Fitting a minibinder to a Pseudomonas DUF1652 protein

The surface this binder covers is an exposed strand, a neighbouring helical face and nearby loops on a DUF1652 domain-containing protein from an unclassified Pseudomonas. Every structure and effect here is predicted, with no binding measured.

Target: MFSLSYIRRTLEKSFAPLACECTVGADARLTVRIFDRDTGRVDLVVTGITIEKLRSAEAVAKMVDELRYEIDGNTLRAAQVAE

Starting binder, 94 residues: SKEKIEELLKEALKNIEEAVESSKEVIPQRQIIKFIDDNPEEPVEDLKKVLLKLGFKKEGENTYVLKLKSKKAKAIVKFFIKNGNLHVEIFYKQ

Predicted starting complex, target first:
Amino acid sequence: MFSLSYIRRTLEKSFAPLACECTVGADARLTVRIFDRDTGRVDLVVTGITIEKLRSAEAVAKMVDELRYEIDGNTLRAAQVAE
Amino acid sequence: SKEKIEELLKEALKNIEEAVESSKEVIPQRQIIKFIDDNPEEPVEDLKKVLLKLGFKKEGENTYVLKLKSKKAKAIVKFFIKNGNLHVEIFYKQ
């Protein structure tokens, strides 16, 4: 079943050891925060995700792939900023 | 929405200030906020308004900077459109 609980569990498994927090606003749009649990450093926040589009395991897996791509890009840019 | 943008930016600034205040030789903190919206022009205008409200100064076409209370660092916001979505990068530099 493609519930918020399924989405939360999938994100938590996919991004461990990073923490993942999901919240749903009044507009039925999802906000995902991916952060380091020990330091509180926030690596990625994506907002405006339409839950209606997350009706299959495939759709959720695709979202995970997109989030991972964004995090990988952020890691590269963070290294460049340190220079 | 403007309210959501402000909420997220204030939270990011708080996290940056806490990292700087910890005085550890800290790896620079960087946060990406991605806004999924079919019309990216509206959130860009909202973002600019919120940045000015929070005290940021424009330093480039897509770059805004705020001097942090510590005076050792500044918060930098850069933004861009990628695949029709607004991406906002928030980090700090000493």

The binder's first strand pairs with the target's backbone at Val45 and Thr47, and its first helix rests Leu8 against those residues. Binder Arg30, Lys34, His87, Glu89 and Phe91 reach the target's helical face, from Glu70 to Val81. Each design alters the parent sequence, meaning the best binder so far.

Problem: Is binding gained or reduced with E89A?

Solution: Neither; it is predicted to be about unchanged. Alanine gives up the fifth strand's salt bridge to target Arg77, while binder Phe80 moves against that arginine, perhaps compensating. The parent stays.

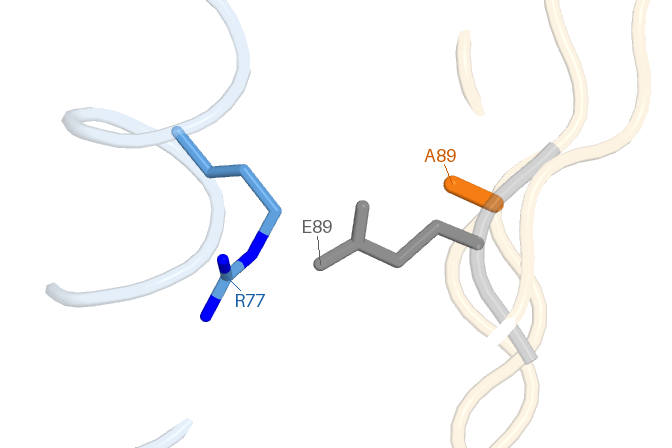
E89A beside target Arg77, with the old side chain gray, the new one orange and the target blue. The close-ups each come from a single predicted structure, whose polar contacts are dashed; a bond that most other predictions lack is treated as absent in the text.

Problem: Does R30F give the target a stronger partner than the parent sequence?

Solution: No, a roughly equivalent one in the model, so it is set aside. Phenylalanine removes a positive charge near target Arg77 and extends the packing to Val81. However, target Asn74 loses its hydrogen bond from position 30, and Glu70 its bond from binder His87. These effects may cancel.

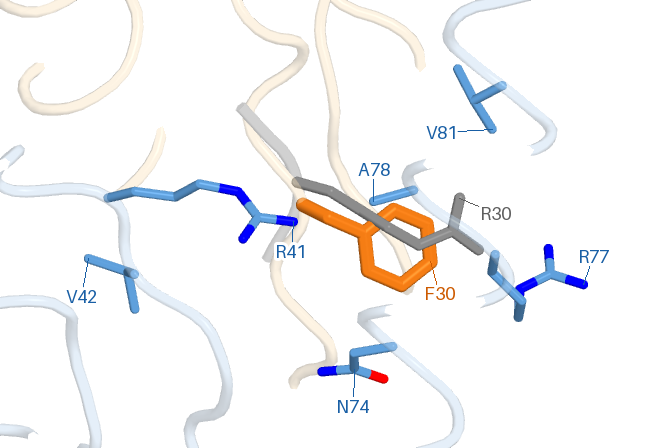
R30F with target Asn74, Arg77, Ala78 and Val81.

Problem: Is R30E/Q31Y/I32S enhancing, neutral or detrimental to affinity?

Solution: Detrimental, by prediction. The original strand residues pack on target Val42, Leu44, Val45 and the helical face. The variant has no reliable placement, so its contacts cannot show which substitution is responsible.

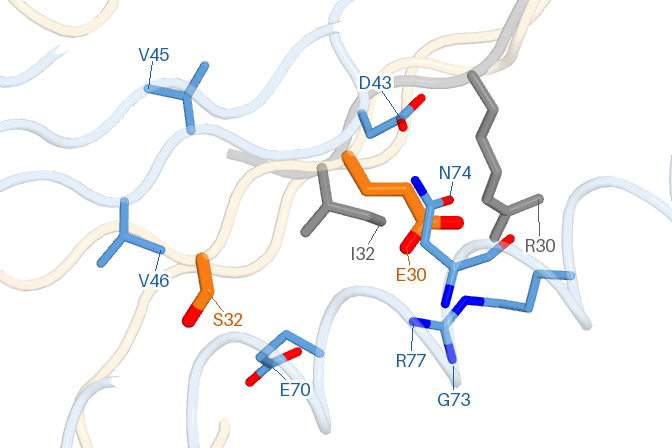
R30E and I32S laid onto the parent's pose, near target Val45, Asn74 and Arg77.

Problem: Any binding penalty from R30E alone?

Solution: Yes, a large predicted penalty. Glutamate might seem a natural partner for target Arg77, yet the model again cannot place the binder with confidence. Possibly a short, charged side chain covers the patch around Ala78 less well than arginine or phenylalanine.

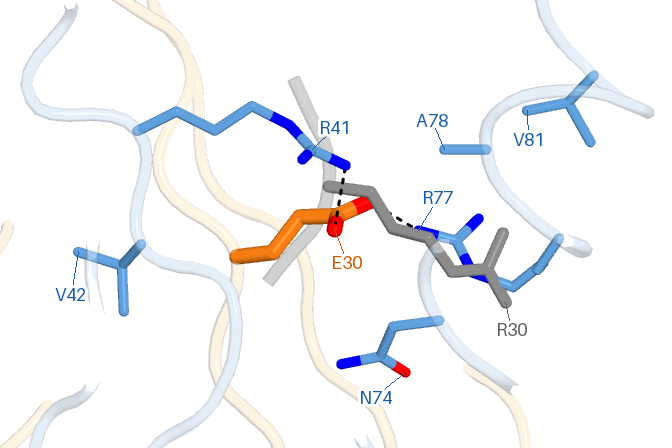
R30E with target Asn74, Arg77 and Ala78.

Problem: Is Q29H affinity-enhancing, affinity-reducing or affinity-neutral?

Solution: Affinity-enhancing in the model, and it joins the parent sequence. Both side chains pack on target Arg41 from the loop before the binder's first strand. A flat ring may sit better against arginine, though the contacts alone do not explain the gain.

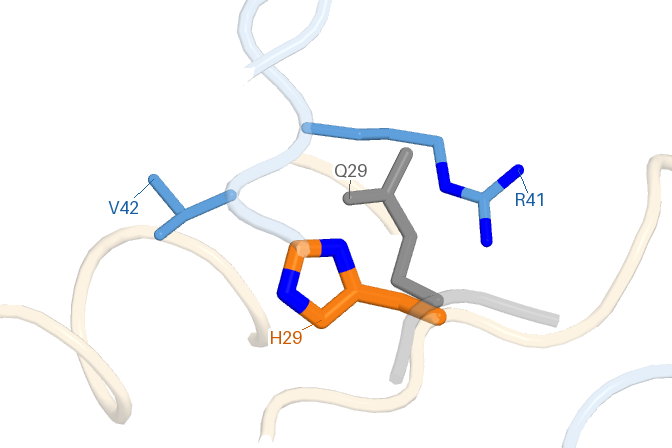
Q29H with target Arg41 and Val42.

Problem: Is binding gained or reduced with I32Y/K34N/I36L?

Solution: Greatly reduced, the model predicts. The strands stay paired and Tyr32 keeps isoleucine's contacts, but Asn34 loses target Val46 and the salt bridge to Glu70, while Leu36 lets go of Gly48 and Ile49. Backbone pairing alone seems insufficient, though no single substitution can be blamed.

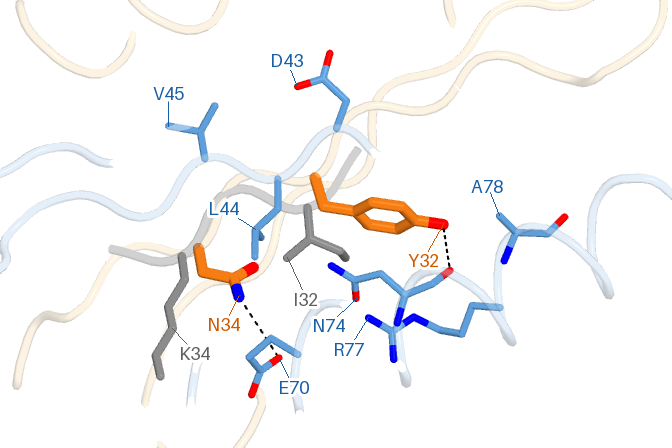
I32Y and K34N with target Leu44, Val45, Glu70 and Asn74.

Problem: Does H87Y give the target a stronger partner?

Solution: No, a weaker one is predicted. Tyrosine, on the fifth strand, keeps histidine's hydrogen bond to target Glu70 and adds packing against it. The contacts leave this loss unexplained.

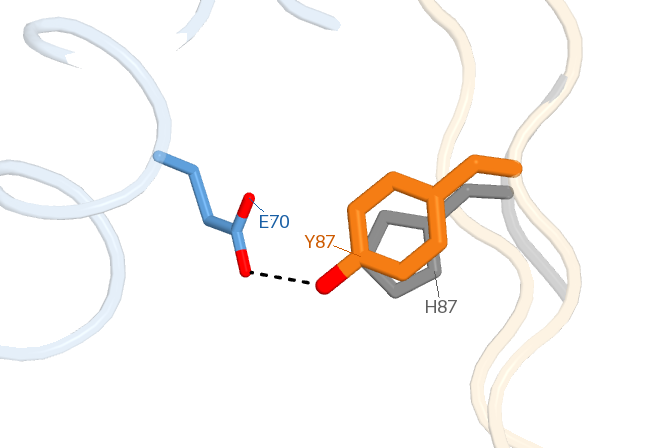
H87Y with target Glu70.

Problem: With His29 in place, how would you classify the effect of R30F on affinity?

Solution: Detrimental, as computed. Arginine hydrogen-bonds to target Asn74 and packs on Arg77 and Ala78, whereas this time the ring only grazes Arg41, Val42 and Asp43. Binder His29 also leaves Arg41. The same substitution can evidently settle differently beside a different neighbour.

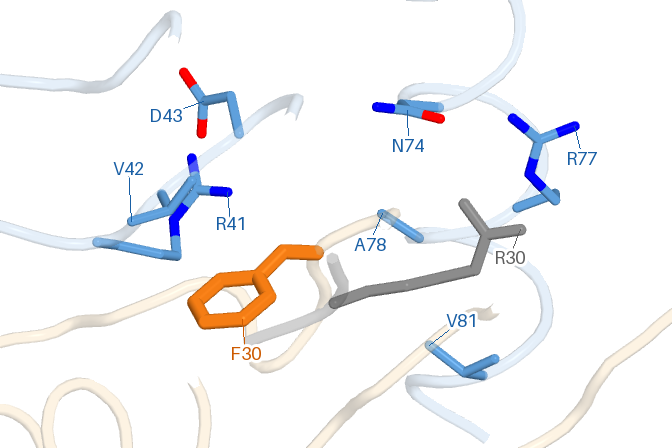
R30F with target Arg41, Val42, Asp43, Asn74 and Arg77.

Problem: Any binding penalty from I36A?

Solution: None is predicted, and no bonus either, so isoleucine stays. Alanine loses target Val46 and Gly48 but keeps Ile49 and the backbone bond to Thr47. Bulk appears dispensable at this end of the strand.

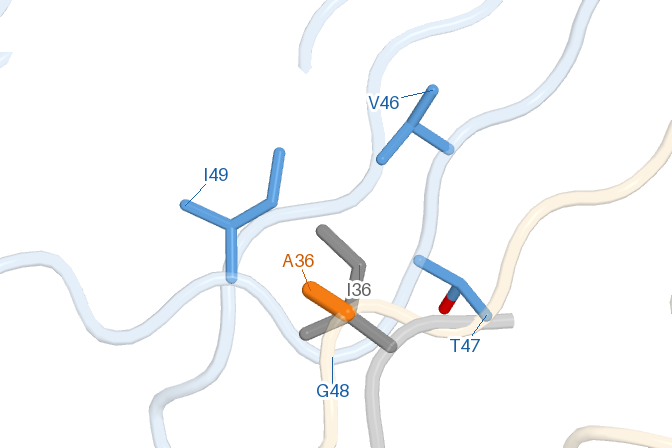
I36A with target Val46, Thr47, Gly48 and Ile49.

Problem: Which affinity category fits R30F/I32V/F91Y: enhancing, reducing or neutral?

Solution: Enhancing, by prediction, and all three enter the parent sequence. Phe30 lies across target Asn74, Arg77, Ala78 and Val81, Val32 keeps isoleucine's contacts, and Tyr91 packs on Val81, which Phe91 only brushed. Binder Glu25 gains a salt bridge to Arg41, and binder Lys93 a hydrogen bond to Val81's backbone. The smaller valine may let the ring settle, but this design cannot divide the credit.

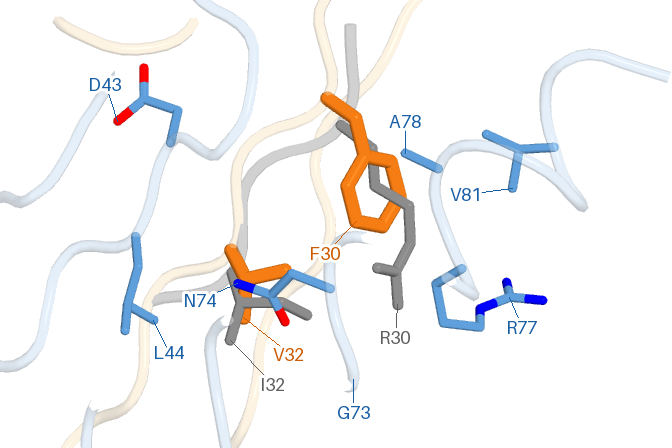
R30F and I32V with target Leu44, Asn74, Arg77, Ala78 and Val81.

Problem: Is binding gained or reduced with L8Y?

Solution: Reduced, in the model. This helix position keeps target Val45 but trades Thr47 for Thr31, and the new Glu25 and Lys93 contacts disappear. Tyrosine may be too bulky for the space leucine fills.

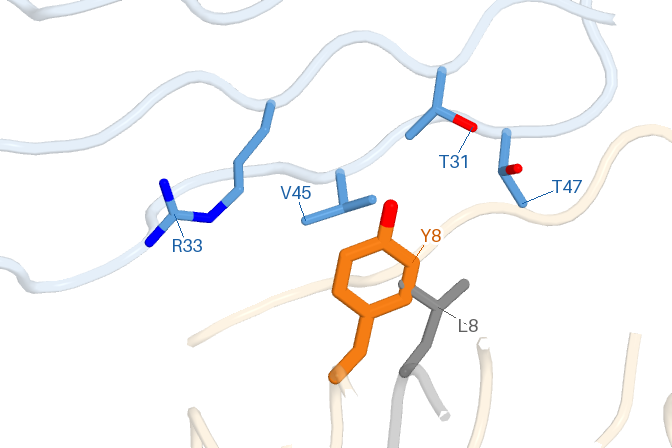
L8Y with target Thr31, Val45 and Thr47.

Problem: Does K2I/I5V/L8Y give the target a stronger partner?

Solution: No, a far weaker one is expected. Helix positions 2 and 5 have no lasting target contact before or after. Tyr8 again misses target Thr47, now touching Arg33 too, and binder Val32 loses its backbone bond to Asp43. Tyr8 probably accounts for part of the drop.

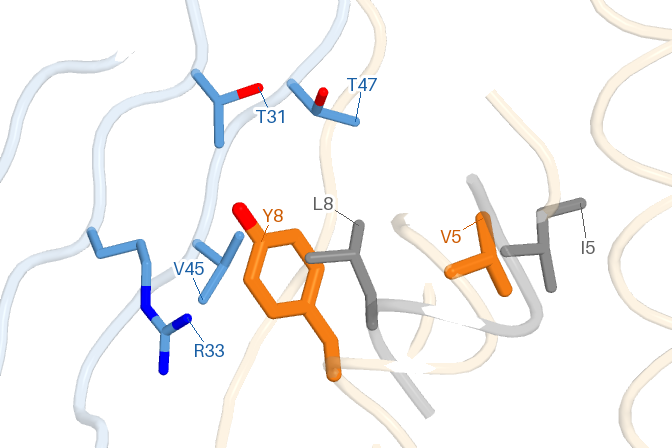
L8Y and I5V with target Thr31, Arg33, Val45 and Thr47.

Problem: Is I5V alone enhancing, neutral or detrimental?

Solution: Neutral for predicted affinity, and not kept. Neither side chain engages the target. The binder's Glu25 salt bridge and its backbone bond to target Asp43 both lapse, suggesting that neither is essential.

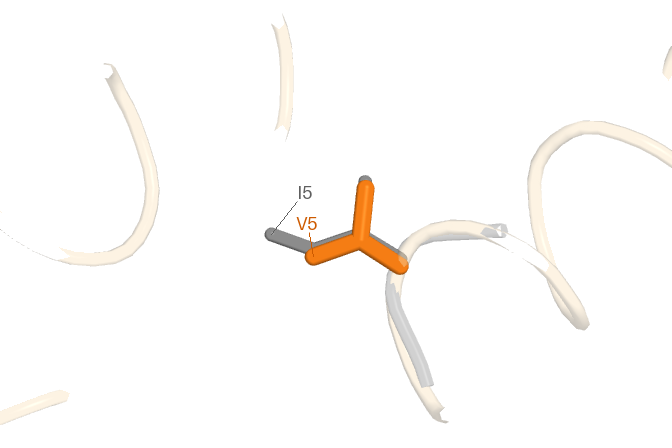
I5V, with no target residue close enough to draw.

Problem: Any binding penalty from the reversion V32I?

Solution: Yes, a predicted penalty. Both residues pair with target Asp43 and Val45 and pack on Leu44 and Asn74, but with isoleucine the binder's Glu25 and Lys93 contacts vanish. This isolates valine as helpful in this background, perhaps because one methyl group less eases crowding beside Phe30.

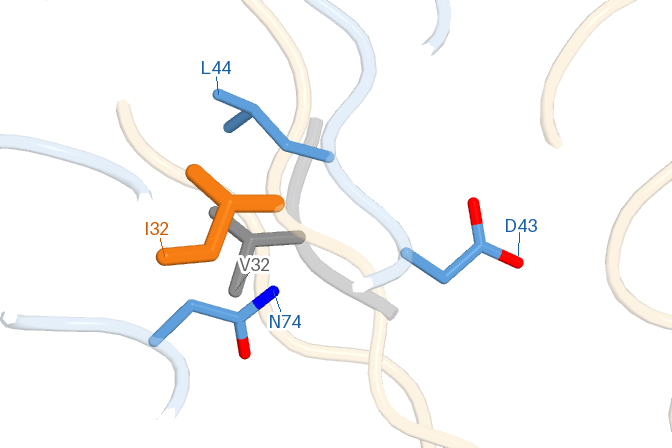
V32I with target Asp43, Leu44 and Asn74.

Problem: Is Y92H affinity-enhancing, affinity-reducing or affinity-neutral?

Solution: Affinity-neutral, as modelled, so tyrosine stays. Neither ring makes lasting target contact from this fifth-strand position. The binder's Glu25 salt bridge again drops out at no evident cost.

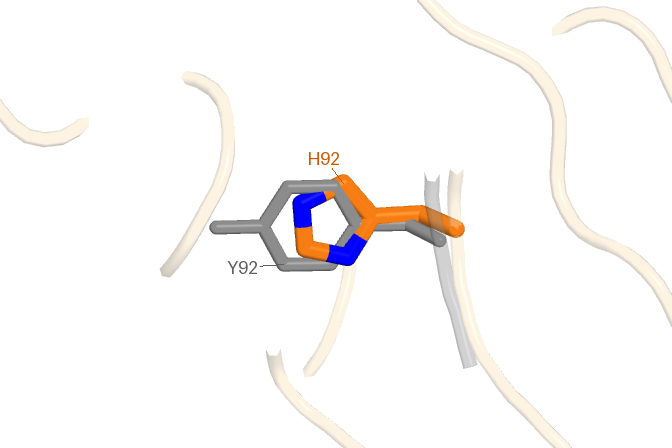
Y92H, with no target residue close enough to draw.

Problem: Is binding gained or reduced with K34H?

Solution: Reduced, by prediction. Histidine preserves the strand pairing and packs on target Leu44, Val46 and Glu70, but lysine's salt bridge to Glu70 is gone. A shorter, mostly neutral side chain probably cannot replace that charge.

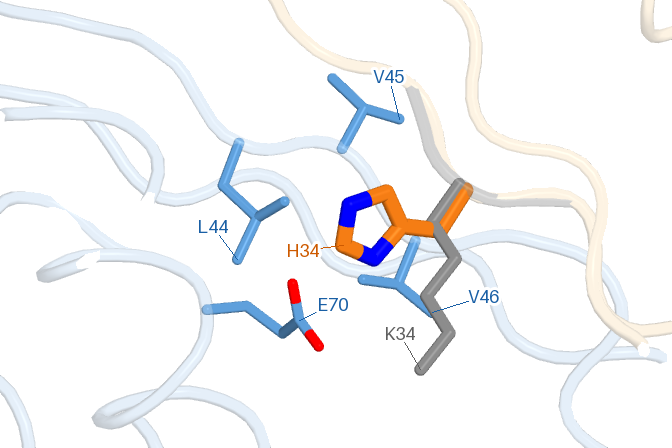
K34H with target Leu44, Val46 and Glu70.

Problem: Does K34I give the target a stronger partner?

Solution: No, a much weaker one in the model. The binder shifts, and position 34 loses both the Glu70 salt bridge and its backbone bonds, merely packing on target Thr47. Binder Gln31 now pairs with Val45. Lysine may help hold the strands in register.

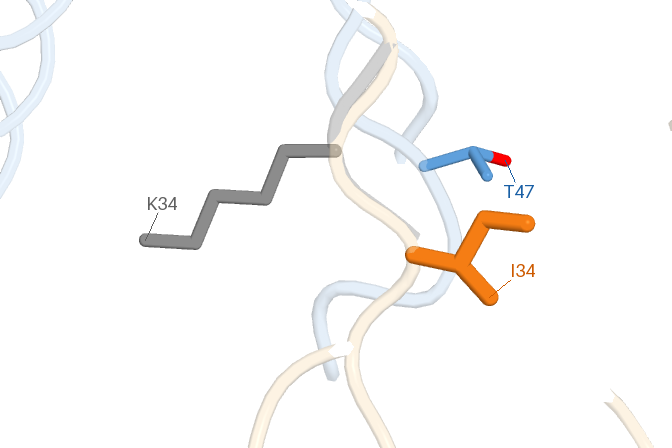
K34I near target Thr47, with the old binder laid onto the new pose.

Problem: How would you classify the effect of N15F on affinity?

Solution: Detrimental, as computed. From the first helix, asparagine only grazes target Arg33, while phenylalanine packs on Gly40 and Arg41. The ring may crowd that loop; the Glu25 salt bridge also goes, but neutral designs lose it too.

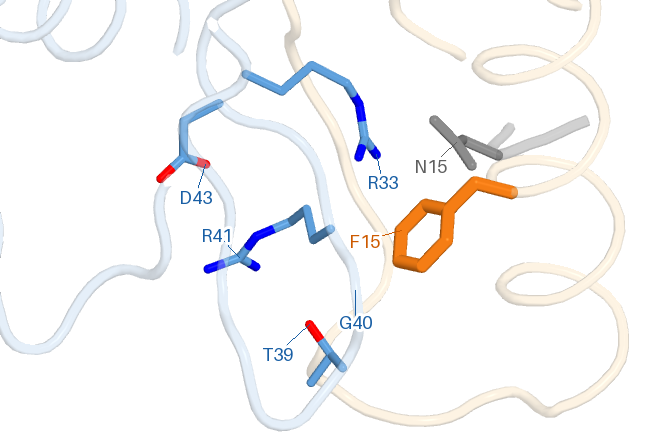
N15F with target Arg33, Gly40 and Arg41.

The best design is Q29H/R30F/I32V/F91Y, with a confidently modelled interface and predicted binding far better than the start.

Final binder: SKEKIEELLKEALKNIEEAVESSKEVIPHFQVIKFIDDNPEEPVEDLKKVLLKLGFKKEGENTYVLKLKSKKAKAIVKFFIKNGNLHVEIYYKQ

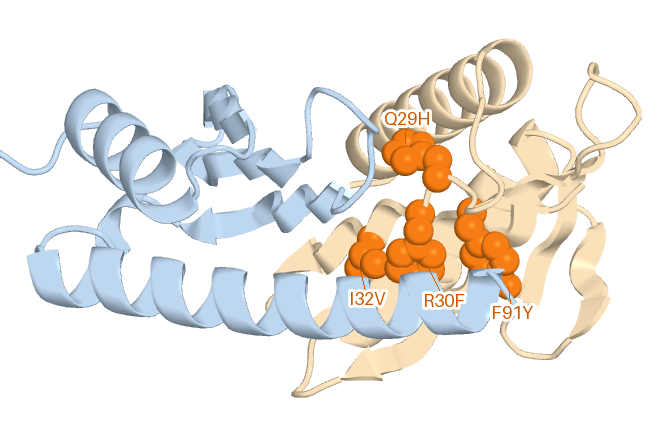
The final complex, with the target pale blue, the binder pale orange and substituted side chains as orange spheres.

The predictions favor a binder strand paired with target Asp43, Val45 and Thr47, carrying a long, positive side chain at 34 to cross Val46 and reach Glu70. Over the target's helical face, they favor Phe30 and Tyr91 together with a compact Val32; Phe30 alone brings no gain. Leucine suits binder position 8, against target Val45 and Thr47, and histidine suits 87, beside Glu70. His29 helps when introduced, though it has no lasting contact in the final model.

Binder positions 5, 36, 89 and 92 tolerate the single substitutions tried. The predictions argue against glutamate at 30, replacing Lys34, and large aromatic rings at 8, 15 or 87, even where those rings add new contacts.